A binder for this cupin domain-containing protein from Pseudomonadota faces a mixed chemical problem. It has to cover strands where hydrophobic side chains lie beside charged ones, while also meeting loops that offer prolines and exposed backbone.

The target sequence is: MAIPHTHPGQPVDIAAAVAAGALSATALFKSRDLEVIRLLIPAGKGLPPHRVPGEITVQCVSGQIEIGLDGESAQLAPGQLLYLTGDAMHSVLAITDACALVTIALQAPSTVL

The starting design, a 65-residue minibinder with two helices, is: SAAAIREMREERDLLREELEQYERLERELRESGGDPELLERVRRMIGTLRFLISMFEYALREAQQ

This is the structural model for those sequences.
């Protein structure tokens, strides 16, 4: 069953286990200014290099994650968060089965409310 | 799972609809010489929506293998 977007003021469970080696992405909610996504990433899988105009945070909830940054990398363990400025090139690799929480700033233009 | 794939597909489709709306707005602002600050914000939103769509498309490809 698909998980509907959470409502303002309603808590949502973030942590979940990687099921059957499957990568998945769940939008926990999307508002005018934010999208928050839970990624479940099997060991050895991840997201290819990309960049996003908006600011991003990546929080490791469980497992071990490597974030690739223009010729360097950063390791994330549970409880750690990485902030990326807009247009930063990055990639994601799960070292072990991992759960990550990704927050993306949208900043919707006011005339498109 | 089939539920997870359906959820990702639904989110991607919603994002695609939103992207089309912003692409139409960008074109209108560009052609009319609209407010440059608004145009910049619309373009940033387009880029972010394209990323989100690509992420869900990637996750779908991985889940269906």
């Amino acid at each position: 069953m698909a998980i509907p977007h959470t409502h303002p003021g309603q808590p949502v469970d973030i942590a979940a286990a990687v099921a059957a080696g499957a990568l998945s992405a769940t939008a926990l909610f999307k508002s005018r200014d934010l999208e928050v996504i839970r990624l479940l990433i099997p060991a050895g899988k991840g997201l290819p290099p990309h960049r996003v105009p908006g600011e991003i945070t990546v929080q490791c909830v469980s497992g071990q994650i490597e974030i690739g940054l223009d010729g360097e990398s950063a390791q994330l363990a549970p409880g750690q968060l990485l902030y990326l400025t807009g247009d930063a090139m990055h990639s994601v690799l799960a070292i072990t089965d991992a759960c990550a929480l990704v927050t993306i700033a949208l900043q919707a233009p006011s005339t498109v409310l | 799972s089939a539920a997870a794939i359906r959820e990702m597909r639904e989110e991607r489709d919603l994002l695609r609809e939103e992207l089309e709306q912003y692409e139409r707005l960008e074109r209108e602002l560009r052609e009319s010489g609209g407010d440059p600050e608004l145009l910049e914000r619309v373009r940033r939103m387009i880029g972010t929506l394209r990323f989100l769509i690509s992420m869900f498309e990637y996750a779908l490809r991985e889940a269906q293998q």

All structures and binding changes described here are computed, not measured. Each variant is compared with the parent sequence, the best design up to that point.

The first variant makes L38A and L52N in helix 2, and predicted binding is reduced. A38 loses the leucine's contact with target P109. N52 still touches target I104 and now hydrogen-bonds to target E35, but that bond apparently does not repay the loss of two leucines.

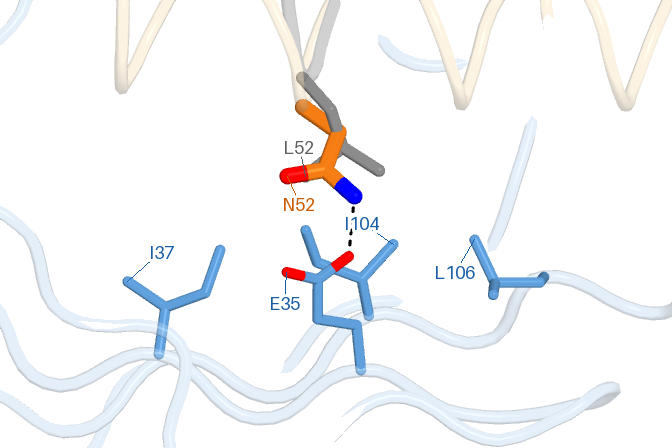
L52N is shown with the old side chain in gray, the new one in orange, and target E35, I37, I104 and L106 in blue. Only one of the repeated predictions is pictured each time, with dashes for its possible hydrogen bonds; the discussion ignores those that don't recur across predictions.

With L15Y and L38V, computed binding goes up. In helix 1, L15 rested against target K30, whereas the tyrosine lies against target E35 and hydrogen-bonds to it. V38 only grazes target P109, so the tyrosine is the likelier contributor, though the two are not tested separately. Both mutations enter the parent sequence.

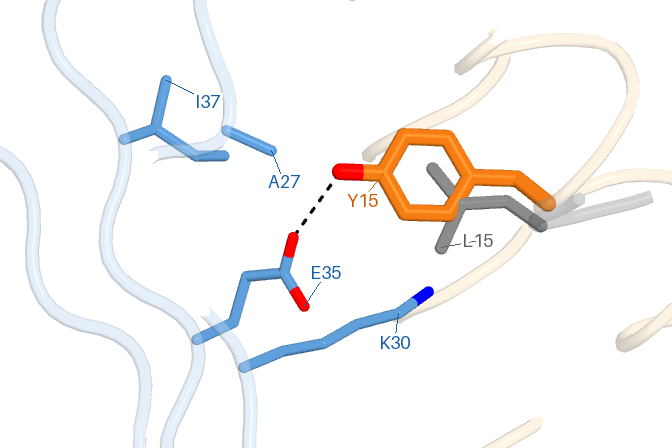
L15Y is shown with target A27, K30, E35 and I37.

The variant with Y22F, R41K and A59D is predicted to bind far more weakly, and it cannot be placed reliably on the target. In the parent, Y22 and R41 both meet target P109, and R41 hydrogen-bonds to the backbone of target A108. Disturbing that grip could be costly, as could a carboxylate near the target's nonpolar L23 and A25.

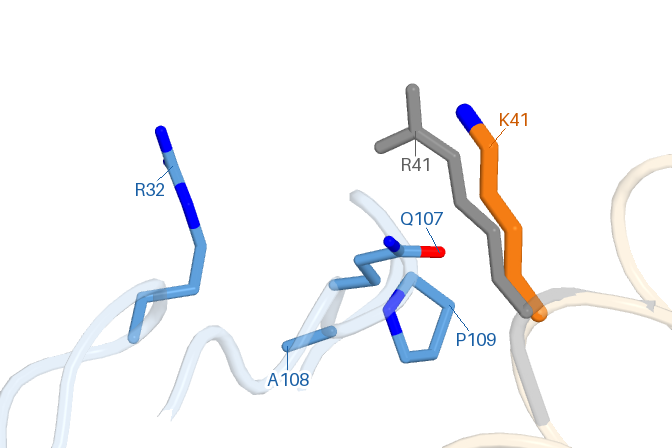
R41K is shown with target R32, Q107, A108 and P109.

D11 replaces the glutamate in the single mutation E11D, and predicted binding is improved. E11 hydrogen-bonded to target H5 but sat near the like charge of target E35. The shorter aspartate bonds to the backbone of target I3 instead, while binder E7 takes over the histidine and binder L14 meets the isoleucine. Less repulsion and a better hold on the target's N-terminus probably explain the gain, and D11 is kept.

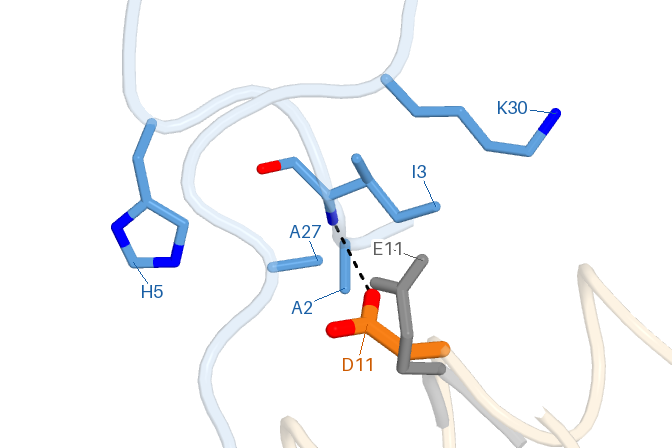
E11D is shown with target A2, I3, H5, A27 and K30.

L25I with Y58L leaves predicted binding essentially unchanged. I25 loses target V112, and L58 keeps target L47 but gives up P48 and the backbone bond to G46. New packing nearby, including binder M55 against target L39, may compensate. The parent sequence stays as it is.

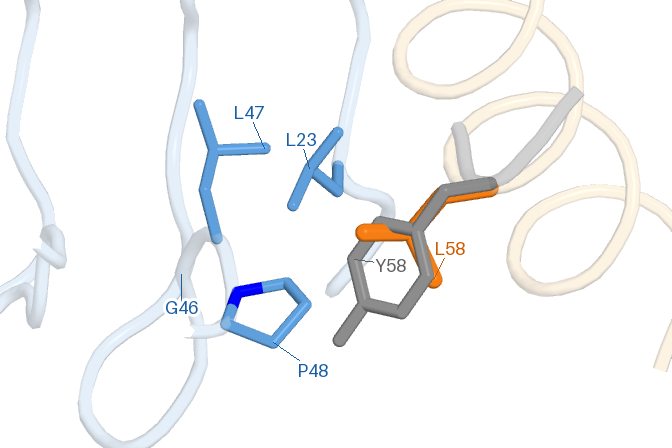
Y58L is shown with target L23, G46, L47 and P48.

Combining E10I and Y15F makes predicted binding weaker. I10 touches target I3 but cannot reproduce the glutamate's bonds to the backbone of target M1 and A2. F15 remains against target E35 without a hydroxyl to bond to it. Either polar loss could be responsible.

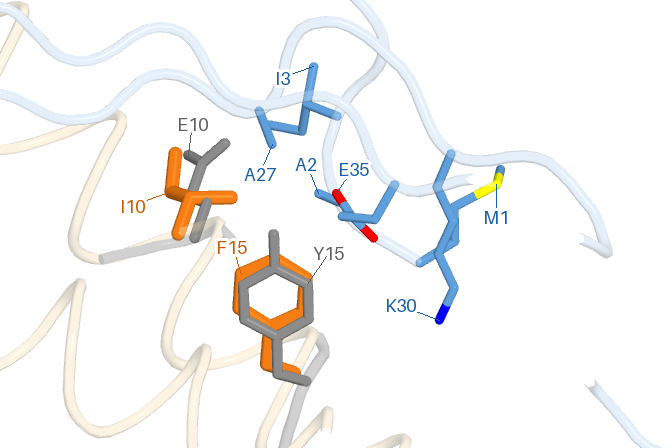
Y15F and E10I are shown with target M1, A2, I3, K30 and E35.

With D11E, R44Y and E62Q, computed binding goes down. Y44 spreads over target P53, G54 and A105 to Q107, while Q62 trades a salt bridge with target K45 for a hydrogen bond. E11 again approaches target E35, and binder E7 loses target H5. Reversing the earlier gain at position 11 plausibly outweighs the extra packing.

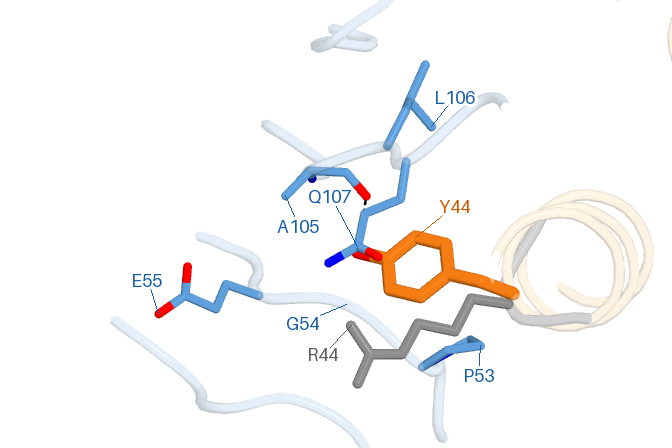
R44Y is shown with target P53, G54, A105, L106 and Q107.

The E18R and M55E variant is expected to be a much weaker binder, with no dependable bound arrangement. In the parent, E18 pairs with target K30, and M55 lies on target I37 and L47. Both mutations look unsuitable, since one would set a positive charge against lysine and the other a carboxylate against a hydrophobic patch.

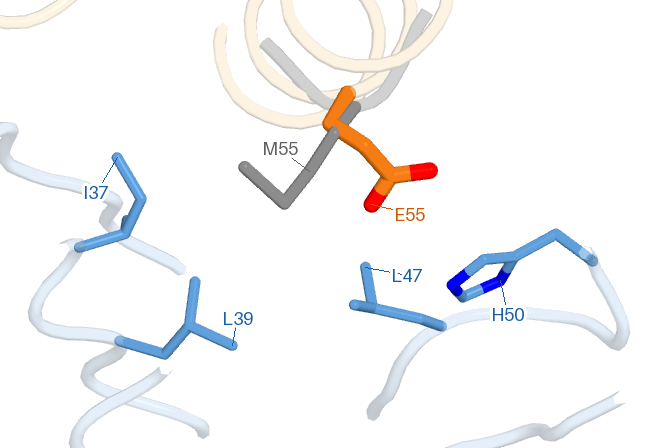
M55E is shown with target I37, L39, L47 and H50.

After L14E, R41Q and Y58F, predicted binding is sharply reduced. E14 loses contact with target A2, and Q41 and F58 lose backbone bonds to target A108 and G46, respectively. Binder E7 and D11 also lose their hydrogen bonds to the target's N-terminal segment. The G46 bond was dispensable in the Y58L variant, which points more toward the other two mutations.

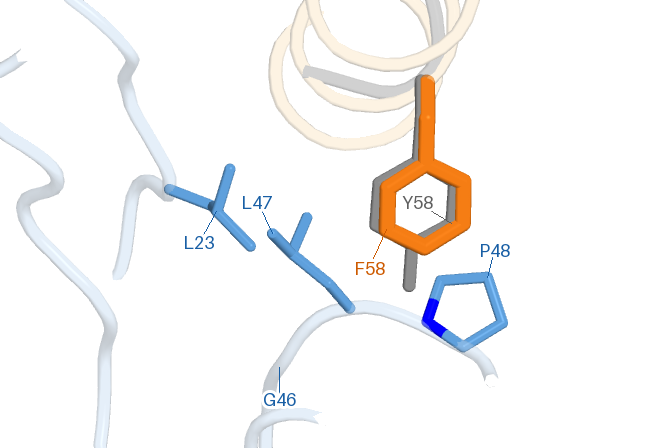
Y58F is shown with target L23, G46, L47 and P48.

D11V, E18W and V42M together give far weaker predicted binding, and the modelled complex is too uncertain to read. Valine cannot make the aspartate's bond to target I3, and tryptophan cannot form the salt bridge to target K30. Those losses seem sufficient, though a longer residue beside target P109 may add to them.

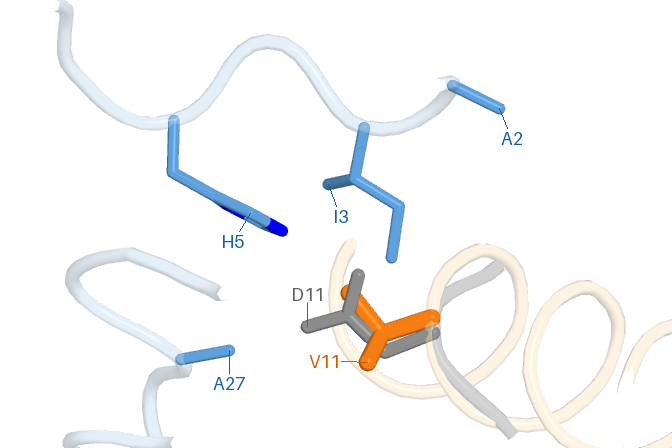
D11V is shown with target A2, I3, H5 and A27.

The variant carrying A4I, R44K and A59L is predicted to bind more tightly. L59 settles onto target L23 and A25, which alanine scarcely reached. I4 only brushes target S24, and K44 preserves the arginine's contacts with target P53 and Q107. Better hydrophobic filling at position 59 is the most plausible cause, even as binder E62 loses its salt bridge to target K45. All three mutations are carried forward.

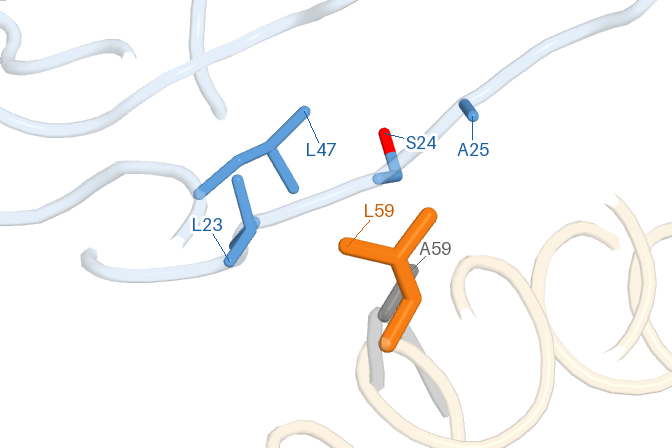
A59L is shown with target L23, S24, A25 and L47.

With D11E, F51A and I53V, predicted binding is weaker. E11 gains a salt bridge to target K30, but loses the backbone bond to target I3 and again sits near target E35. A51 no longer reaches target H50. Binder position 53 makes no lasting contact either way, so the first two mutations are the likelier causes.

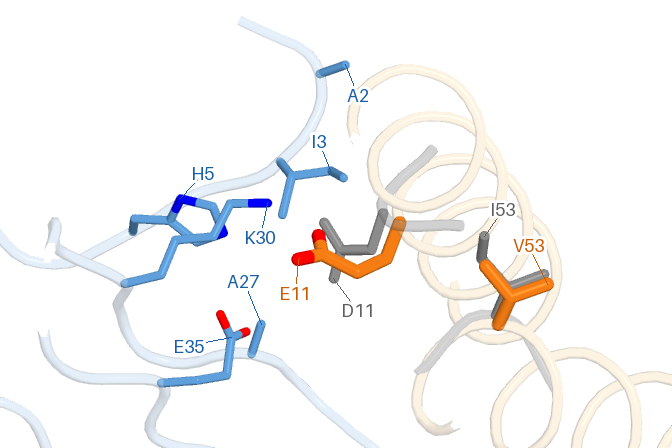
D11E and I53V are shown with target I3, H5, A27, K30 and E35.

L14N alone lowers computed binding. Asparagine still touches target I3 but leaves A2, and binder E7 and E10 lose their hydrogen bonds to the same segment. The leucine seems to provide a nonpolar shelf that positions the target's N-terminus for its polar partners.

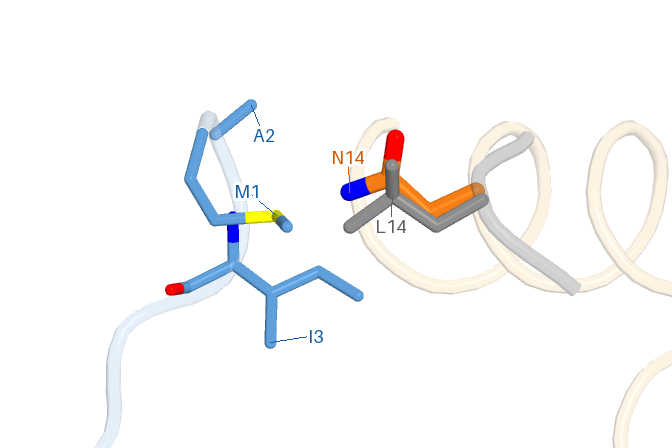
L14N is shown with target M1, A2 and I3.

For R41W, K44S and G47F, computed binding goes down steeply. W41 makes broad contact along the target's C-terminal segment, including backbone bonds, and F47 covers target R51 to P53. However, S44 loses the bond to target Q107, and binder E10 and D11 lose N-terminal contacts. The contacts alone do not account for so large a drop.

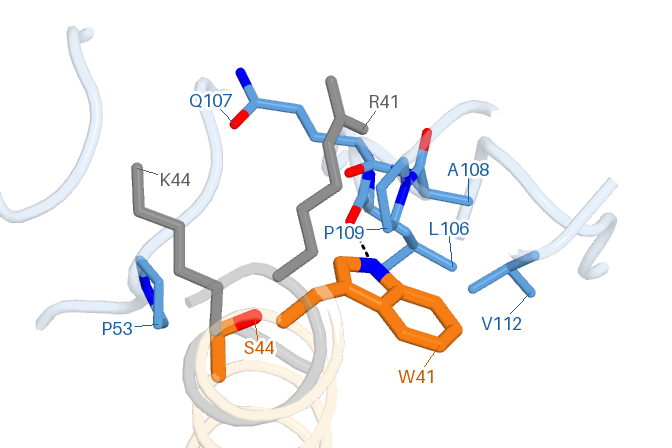
R41W and K44S are shown with target P53, L106, Q107, A108, P109 and V112.

E10A makes no appreciable difference to predicted binding and is not adopted. Alanine still touches target A2, but the backbone bonds to target M1 and A2 disappear. They appear to be worth little, which suggests that the earlier E10I and Y15F variant suffered from the missing hydroxyl or from the isoleucine itself.

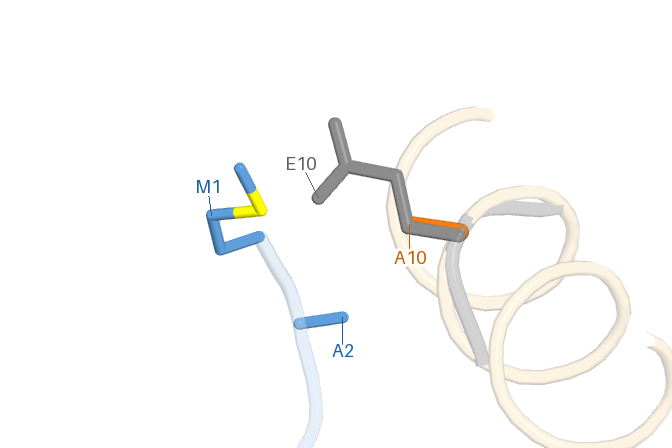
E10A is shown with target M1 and A2.

Y22A, F51A and M55F yield a variant expected to be a far weaker binder. F55 reaches across target A25, I37, L39 and L47, but A22 releases target P109 and A51 releases target H50. Binder E7 and E10 also lose hydrogen bonds. One new aromatic ring apparently cannot replace the two removed, and it may itself shift the fit.

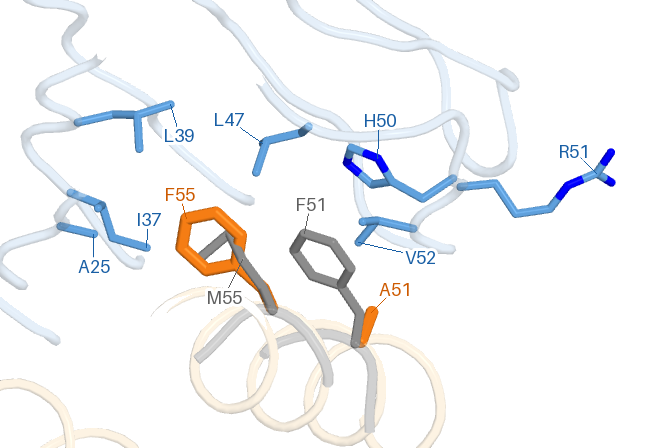
M55F and F51A are shown with target A25, I37, L39, L47, H50 and V52.

The best design carries A4I, E11D, L15Y, L38V, R44K and A59L. Its predicted binding is much stronger than that of the starting design, and its interface is modelled with confidence.

Its sequence is: SAAIIREMREDRDLYREELEQYERLERELRESGGDPEVLERVRKMIGTLRFLISMFEYLLREAQQ

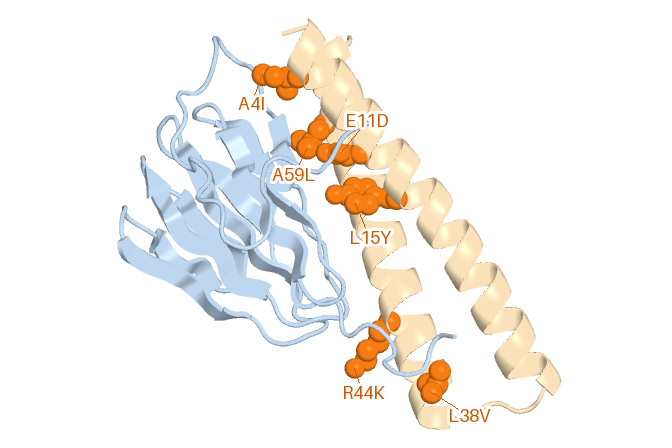
The final complex has the target in pale blue, the binder in pale orange, and the side chains that differ from the start as orange spheres.

On helix 1, the predictions most clearly favor a short aspartate at position 11 and a nonpolar leucine at 14, which hold the target's N-terminus alongside binder E7. Position 10 tolerates alanine. Evidence from combined mutations also supports a hydrogen-bonding tyrosine at 15 against target E35 and an acid at 18 opposite target K30.

On helix 2, again judging from combined mutations, the predictions favor hydrophobic side chains: F51 against target H50 and V52, L52 beside it, M55 on target L47, and L59 on target L23 and A25. Binder R41, with Y22 from helix 1, holds the target loop around P109. The things to avoid are a longer acid at 11 near target E35, charges facing the hydrophobic patches, and trading established contacts for bulk, since a side chain that touches more of the target does not reliably improve predicted binding.